# Nanobody mutations at the KH-like domain of the GTPase Der

The binder covers a patch of β-strands, with an adjacent helix and nearby loops, on the KH-like domain of the GTPase Der from *Citrifermentans bemidjiense*. This surface mixes aromatic and aliphatic side chains with threonines and basic residues. Every structure and binding effect described here is a computational prediction rather than a measurement.

Target sequence: KRVTTGELNRVFTQAVDENHAPLSAGRRVKFYFATQVAVKPPSFVVFTNCPEGIHFSYERYIMNRFREAFGFNGTPLKLIFRGRD

Starting nanobody (VHH): QVQLQESGGGLVQPGGSLRLSCAASGRLFSNAVMSWFRQAPGKEREFVAVAVSSDGRTFYADSVQGRFTVSRDDAKNTVYLQMNSLKPEDTAVYYCAIYDLLSADDLRAYWGQGTQVTVSA

This is the structural model for those sequences.
């Protein structure tokens, strides 16, 4: 199932506002936008200034918010953080 | 290898309009994500707009919503940014970024060198 870019980013922005990502090596983690890149399995790319600094537990937090919002409970998802490069 | 070239920047008065273009050389997959970022002096590069496909799936930063329109012409491998009602705070170097999505695990990012937009009286 494919989620629209608008819905995805609304849910993503709300999730980040409710629980901000921790600093990574003293740097503020900034998220630019998210997009869905595949459907089998549903796969999402989140663009950020600090892809290597996203804590494993924060990644799970975002994945759970996507599952709850879009009805992917019990579905394997892929969540990928990518930087500028 | 994909190379990007932005054009259409310049000096414009507040309230004016500009249309930026970003042409890609080389072959992109049909599911490429085409986007615009900008960087003002002394600030971090920030997201402006993204076009996921030519069927109207787009997303905008809050600061430009309603004033900017992103579009794409897949036959020309070109993404456009129509900027209306420009404000001095829109002054920045505007960068085209294209993400070529081969698979969920194989994503290539391409960036242009930027085009300057200056909004001042």
């Amino acid at each position: 199932k494919r989620v629209t870019t608008g819905e995805l980013n609304r849910v993503f922005t709300q999730a980040v506002d409710e629980n901000h990502a921790p600093l990574s090596a003293g740097r503020r983690v900034k998220f630019y936008f998210a997009t869905q890149v595949a459907v089998k399995p549903p796969s999402f790319v989140v663009f950020t200034n600090c892809p290597e600094g996203i804590h494993f537990s924060y990644e799970r937090y975002i994945m759970n918010r996507f599952r709850e919002a879009f009805g992917f409970n019990g579905t394997p998802l892929k969540l990928i953080f990518r930087g500028r490069d | 290898q994909v190379q990007l070239q932005e054009s259409g920047g310049g000096l414009v008065q507040p309230g004016g309009s500009l249309r930026l273009s970003c042409a890609a050389s080389g072959r992109l997959f049909s599911n490429a994500v085409m986007s615009w970022f900008r960087q003002a002096p002394g600030k971090e590069r920030e997201f402006v707009a993204v076009a996921v496909s030519s069927d109207g799936r787009t997303f905008y930063a809050d600061s430009v919503q309603g004033r900017f329109t992103v579009s794409r012409d897949d036959a020309k491998n070109t993404v456009y940014l129509q900027m209306n009602s420009l404000k001095p705070e829109d002054t920045a170097v505007y960068y085209c970024a294209i993400y070529d999505l081969l698979s969920a695990d194989d994503l290539r990012a391409y960036w242009g060198q930027g085009t300057q937009v200056t909004v001042s009286a």

Residues are numbered sequentially along each chain, not by an antibody scheme. Each trial mutates the reference, meaning the best design so far. The first reference is the starting nanobody, which the model cannot place reliably on the target.

## 1. Val50Leu + Phe59Tyr

With Val50Leu + Phe59Tyr in CDR2, the nanobody is less likely to bind, by the model. The mutations lengthen an aliphatic side chain and add a hydroxyl to a ring. Neither design has a dependable pose, so contacts cannot explain the decline.

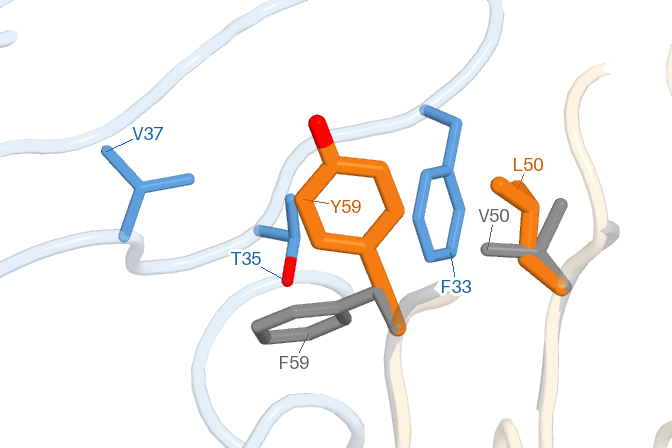
Val50Leu + Phe59Tyr near target Phe33, Thr35 and Val37, with the old binder laid onto the new pose, old side chains gray, new ones orange and target residues blue. These views use one predicted model apiece and draw its polar contacts as dashes; only those that persist from model to model count as bonds in the text.

## 2. Phe59Asp + Leu107Phe

Phe59Asp + Leu107Phe lowers the predicted likelihood of binding. CDR2 trades a ring for a negative charge while CDR3 gains a ring, and the placement remains uncertain.

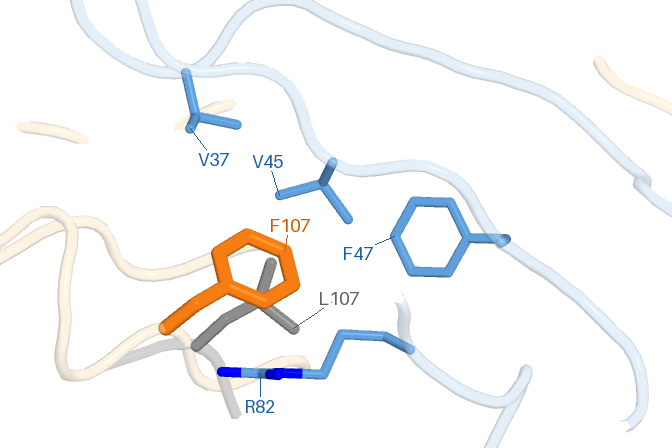
Leu107Phe with target Val37, Val45, Phe47 and Arg82.

## 3. Phe59Gly + Leu107Trp

The model rates Phe59Gly + Leu107Trp less likely to bind. One side chain disappears and the other becomes a bulky indole. With no reliable pose, the cause is unclear.

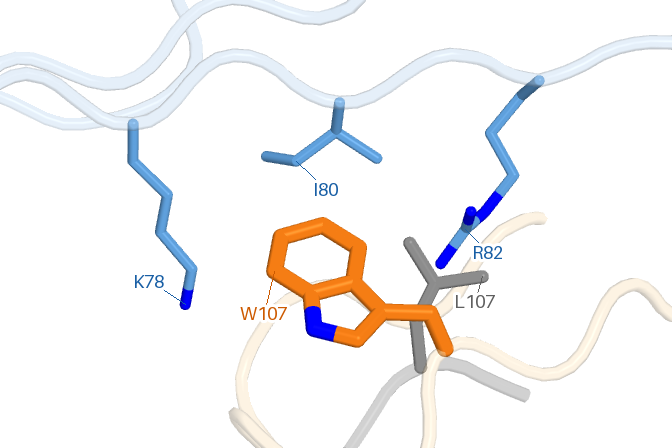
Leu107Trp near target Lys78, Ile80 and Arg82, with the old binder laid onto the new pose.

## 4. Tyr99Glu + Asp105Phe

After Tyr99Glu + Asp105Phe, binding is predicted to be less likely. The pair effectively swaps an aromatic and an acidic position within CDR3, without yielding an interface firm enough to interpret.

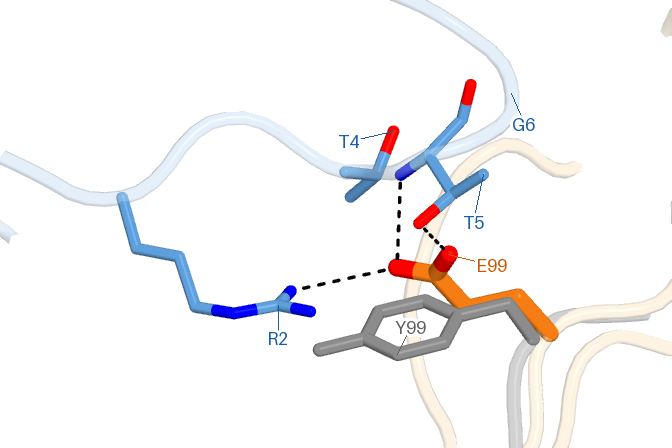
Tyr99Glu near target Arg2, Thr4, Thr5 and Gly6, with the old binder laid onto the new pose.

## 5. Val52Ile

Val52Ile makes binding less likely, by the model. One extra carbon in CDR2 does not settle the pose, and the starting nanobody remains the reference.

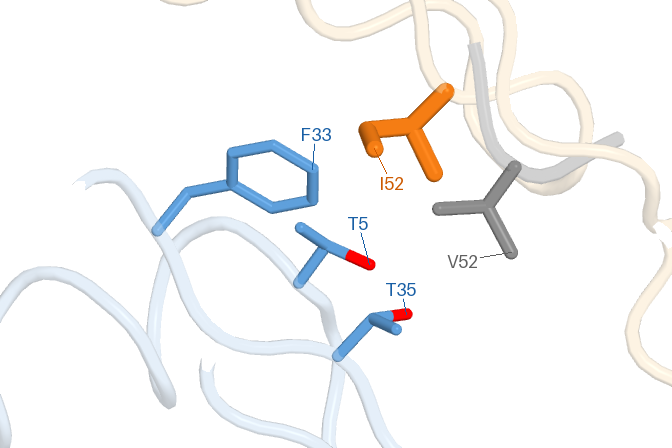
Val52Ile with target Thr5, Phe33 and Thr35.

## 6. Arg57Gln + Ala104Leu

With Arg57Gln + Ala104Leu, the design is far more likely to bind, by the model. A defined pose emerges. In CDR2, Gln57 rests against target Thr4 and hydrogen-bonds to the backbone of Thr5. In CDR3, Leu104 lies against target Ser43, Lys78 and Ile80, and its backbone hydrogen-bonds to Arg82.

Leucine plausibly covers nonpolar strand surface that alanine cannot reach, while losing arginine may ease the approach to a basic target. Their contributions cannot be separated, and both enter the new reference.

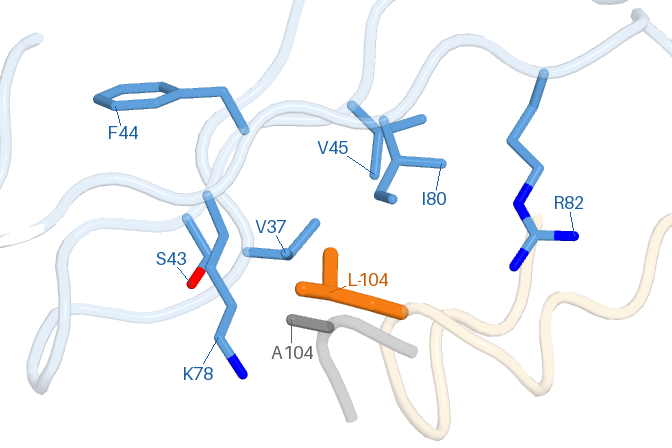
Ala104Leu with target Val37, Ser43, Val45, Lys78, Ile80 and Arg82.

## 7. Phe59Met

Phe59Met leaves the nanobody less likely to bind in the model. Methionine touches target Asn9 and Phe33 as phenylalanine does, though binder Ala109 loses contact with target Asp85. A flat, rigid ring probably fits this site better than a flexible chain.

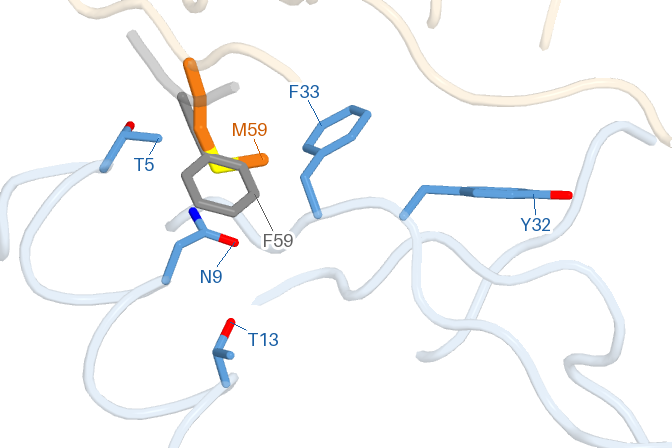
Phe59Met with target Thr5, Asn9, Thr13, Tyr32 and Phe33.

## 8. Thr58Gln + Leu101Tyr

The predicted chance of binding falls with Thr58Gln + Leu101Tyr. In CDR2, Thr58 grazes target Thr5 and Gly6, whereas glutamine makes no lasting contact. In CDR3, Tyr101 retains leucine's contact with target Val37.

Binder Asp55 gains packing and a hydrogen bond at target Thr5, Gln57 shifts its bond from the Thr5 backbone to that of Gly6, and Ala109 leaves target Asp85. These mixed changes point to no single cause.

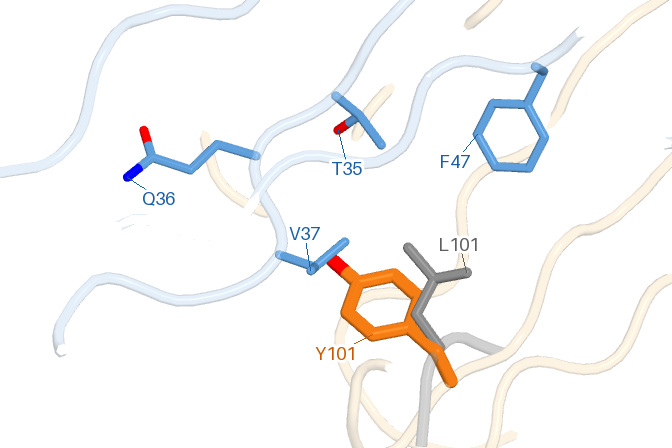
Leu101Tyr with target Thr35, Gln36, Val37 and Phe47.

## 9. Leu107Ile

Leu107Ile is more likely to bind, by the model. This CDR3 residue still sits against target Val45, Phe47 and Arg82, and its backbone now hydrogen-bonds to Arg82. Branching closer to the backbone may hold the loop in a shape that suits this bond. Although binder Gln57 loses its bond to target Thr5, the variant becomes the reference.

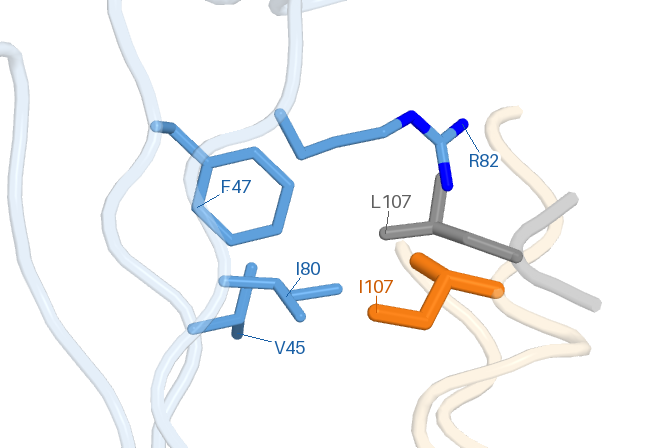
Leu107Ile with target Val45, Phe47, Ile80 and Arg82.

## 10. Thr58Ser + Leu104Pro

Thr58Ser + Leu104Pro reduces the modelled likelihood of binding. Ser58 gives up threonine's light contact with the target helix. Leu104 in the reference touches target Val37, Ser43, Lys78 and Ile80, while proline exchanges Ile80 for Ala38.

Binder Asp105 gains a salt bridge with target Lys78, but Tyr99, Ile107 and Ala109 lose packing on target Phe33, Phe47 and Asp85, respectively. Proline may reshape CDR3 at a cost that the salt bridge does not repay.

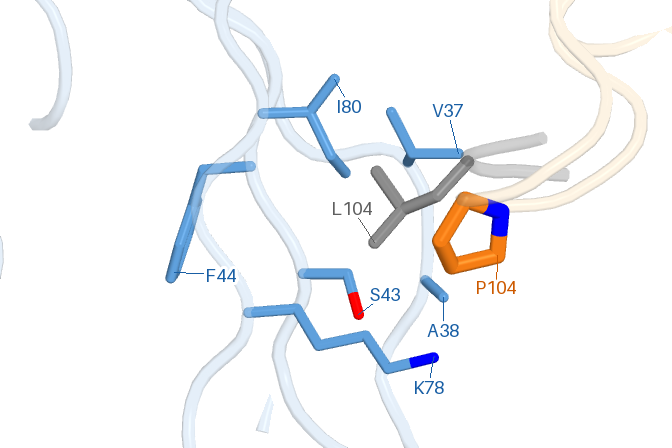
Leu104Pro with target Val37, Ala38, Ser43, Lys78 and Ile80.

## 11. Val33Leu

Val33Leu is about as likely to bind as the reference, by the model, and is not kept. The longer CDR1 side chain reaches target Phe47 as well as Phe33, and binder Gln57 regains its bond to target Thr5. However, binder Tyr99, Leu104 and Ile107 lose contact with target Phe33, Val37 and Phe47, respectively. The added bulk seems merely to redistribute packing.

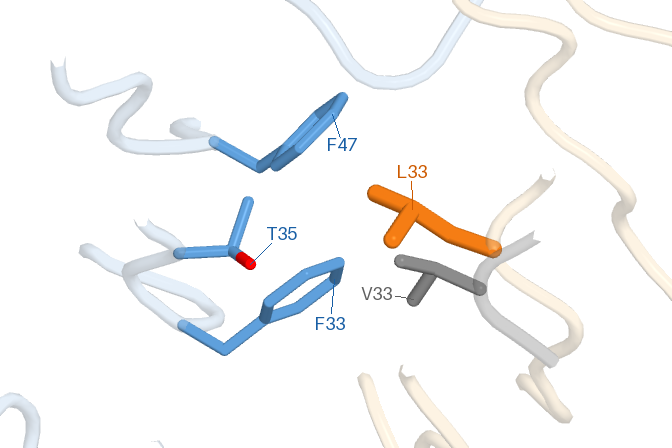
Binder Val33Leu with target Phe33, Thr35 and Phe47.

## 12. Tyr99Pro + Leu104Phe

Tyr99Pro + Leu104Phe makes binding far less likely in the model, and the pose becomes unreliable. In the reference, Tyr99 lies against target Phe33, Phe47 and Arg84 and hydrogen-bonds to the Arg84 backbone. Proline offers neither the aromatic face nor the hydroxyl, while phenylalanine may fit poorly in leucine's site near target Ile80. Either could be responsible.

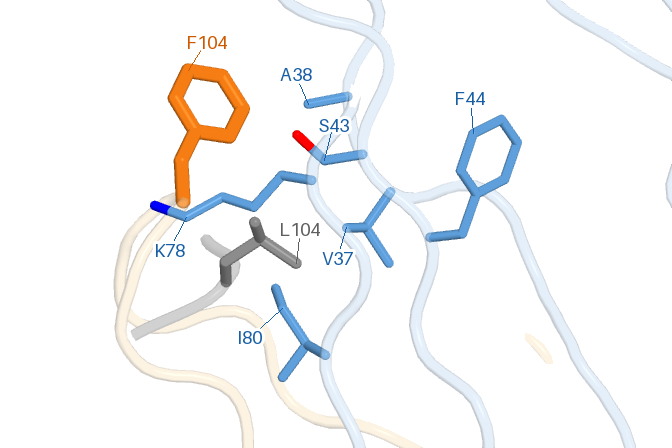
Leu104Phe with target Val37, Ala38, Ser43, Lys78 and Ile80.

## 13. Asp55Glu + Leu104Val

With Asp55Glu + Leu104Val, the predicted likelihood of binding is essentially unchanged, and the reference stands. Glu55 in CDR2 loses aspartate's hydrogen bonds to the side chain and backbone of target Thr5, but binder Gln57 takes over both. The shorter Val104 only brushes the strand residues that leucine covers. The replacement bonds may explain some of this tolerance.

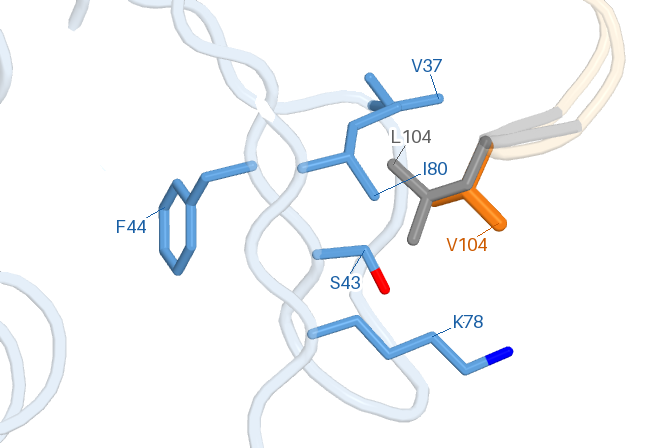
Leu104Val with target Val37, Ser43, Lys78 and Ile80.

## 14. Tyr99Val

Tyr99Val is far less likely to bind, by the model. Valine keeps only the contact with target Phe47, losing Phe33, Arg84 and the backbone hydrogen bond. Binder Phe37, Phe59 and Leu104 also lose their hold on target Arg84, Phe33 and Lys78, respectively. This single mutation suggests that tyrosine's ring and hydroxyl support much of the surrounding interface.

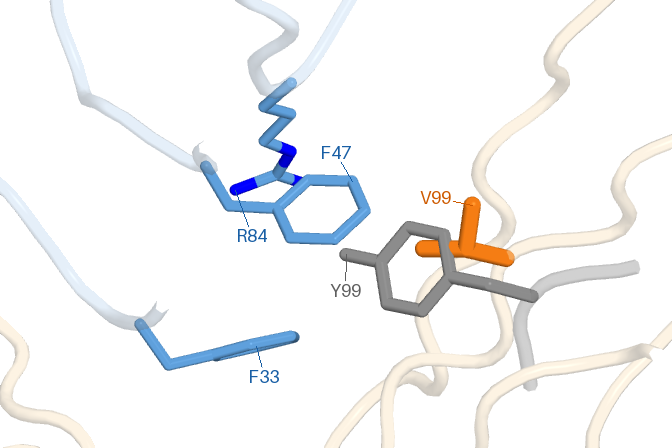
Tyr99Val with target Phe33, Phe47 and Arg84.

## 15. Thr58Arg + Ser103Gly

For Thr58Arg + Ser103Gly, the model finds binding far less likely. Thr58 and Ser103 only skim the target, at the helix and Val37 respectively, and neither replacement keeps a steady contact. Binder Leu104 also leaves target Ser43. Such small losses do not explain the size of the drop, though added positive charge or a looser CDR3 might contribute.

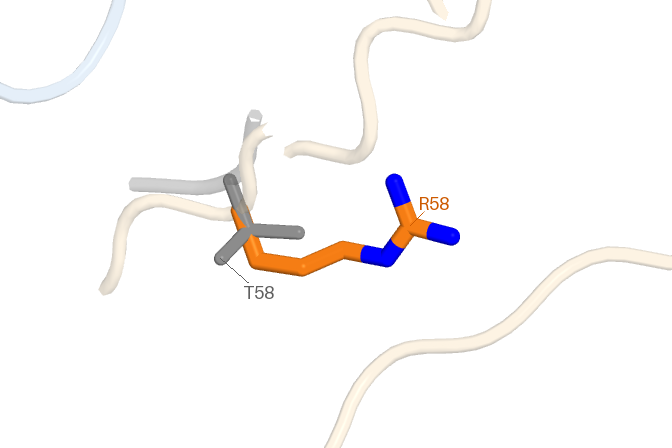
Thr58Arg, with no target residue close enough to be drawn.

## 16. Val33Phe

Val33Phe sharply lowers the predicted chance of binding. The new binder ring touches target Thr35, Val37 and Phe47 in place of target Phe33. Binder Tyr99 loses both its packing on target Phe33 and its bond to the Arg84 backbone, and Leu104 leaves target Lys78. Where leucine is tolerated, a rigid ring appears to crowd the tyrosine.

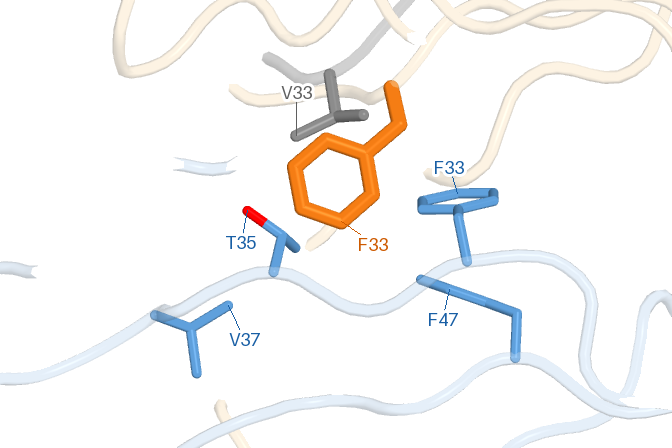
Binder Val33Phe with target Phe33, Thr35, Val37 and Phe47.

## 17. Leu101Met

Leu101Met leaves the design about equally likely to bind, by the model, and is not retained. Methionine keeps the contact with target Val37 and extends to Phe47, which binder Ile107 no longer touches. Binder Gln57 regains its bond to target Thr5. One nonpolar contact apparently substitutes for another.

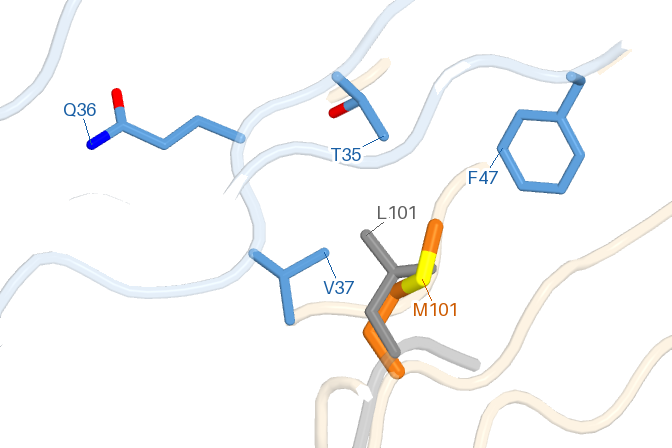
Leu101Met with target Thr35, Gln36, Val37 and Phe47.

## 18. Phe59Ser + Tyr99Gln

Binding is predicted to be far less likely with Phe59Ser + Tyr99Gln, and the model can no longer place the nanobody with confidence. Both original rings lie against target Phe33. Their polar replacements probably cannot cover that hydrophobic surface, consistent with the declines seen when each is replaced alone.

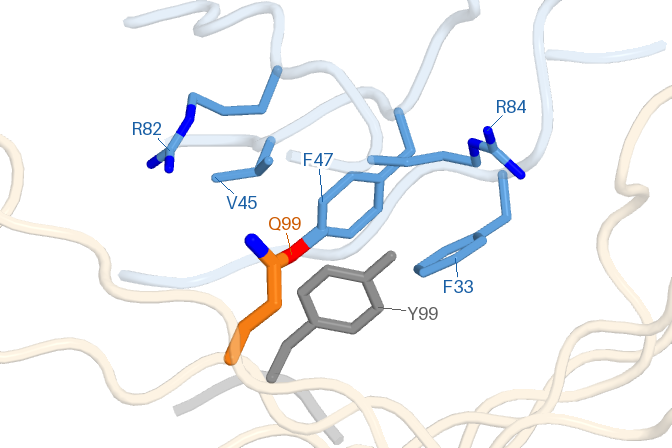
Tyr99Gln with target Phe33, Val45, Phe47, Arg82 and Arg84.

## 19. Val33Ala + Val52Phe

The Val33Ala + Val52Phe variant is more likely to bind, by the model. Binder Ala33 still touches target Phe33. Val52 contacts only target Thr5, whereas Phe52 spans Thr5, Phe33 and Thr35, bridging helix and strand.

Binder Asp55 and Leu101 gain packing on target Thr5 and Thr35, respectively, and Gln57 bonds to the Gly6 backbone. Binder Ala109 and Trp111 lose their contacts with target Asp85. Alanine may make room for the new ring, although neither mutation is tested alone. Both are carried forward.

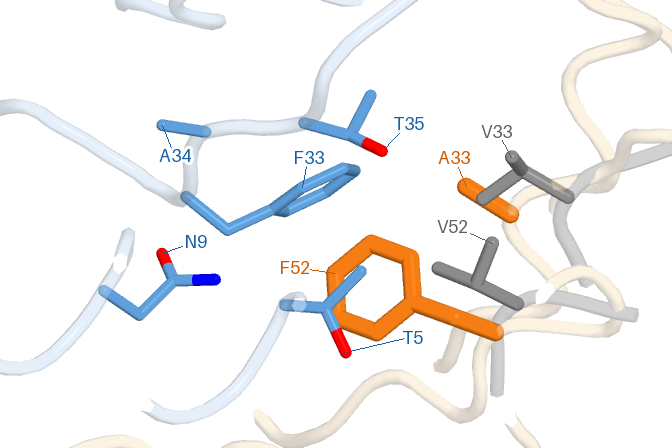
Binder Val33Ala + Val52Phe with target Thr5, Asn9, Phe33, Ala34 and Thr35.

## The final design and what the target favors

The best design overall carries Val33Ala + Val52Phe + Arg57Gln + Ala104Leu + Leu107Ile. By the model, it is far more likely to bind than the starting nanobody, and its interface is confidently predicted.

Final sequence: QVQLQESGGGLVQPGGSLRLSCAASGRLFSNAAMSWFRQAPGKEREFVAVAFSSDGQTFYADSVQGRFTVSRDDAKNTVYLQMNSLKPEDTAVYYCAIYDLLSLDDIRAYWGQGTQVTVSA

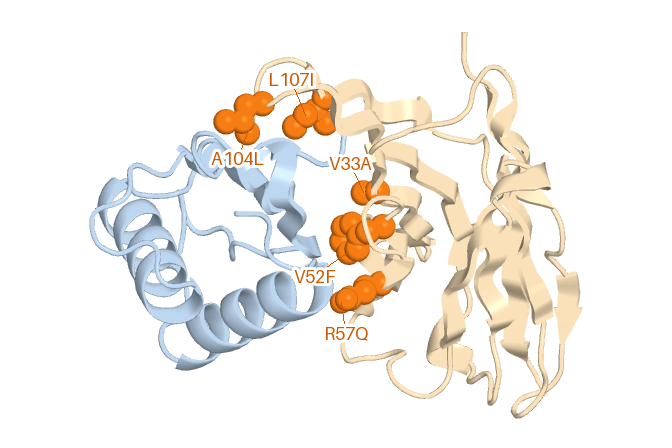
The whole final complex, with the target pale blue, the binder pale orange and side chains that differ from the start as orange spheres.

The predictions favor aromatic packing around target Phe33, supplied by binder Phe52, Phe59, Tyr99 and framework Phe47. Tyrosine at 99 has the clearest support, as it also reaches target Phe47 and bonds to the Arg84 backbone. Binder position 33 suits a small or aliphatic side chain that leaves it room.

Along the strands, the model favors aliphatic CDR3 residues: Leu104 over target Val37, Ser43, Lys78 and Ile80, and Ile107 over Val45, Phe47 and Arg82. At the helix, polar Asp55 and Gln57 bond to target Thr5 and Gly6, with some freedom in how they share that role. The framework completes the site, with Phe37 and Trp111 against target Arg84 and Glu44 forming a salt bridge with target Arg27.

The predictions argue against removing the rings at binder positions 59 and 99 or adding one at 33. Proline in CDR3, aromatics at 101, 104 or 107, and replacements of Thr58 also warrant caution, although they appear only in pairs that fare worse. New contacts seem most useful when they leave the existing aromatic packing intact.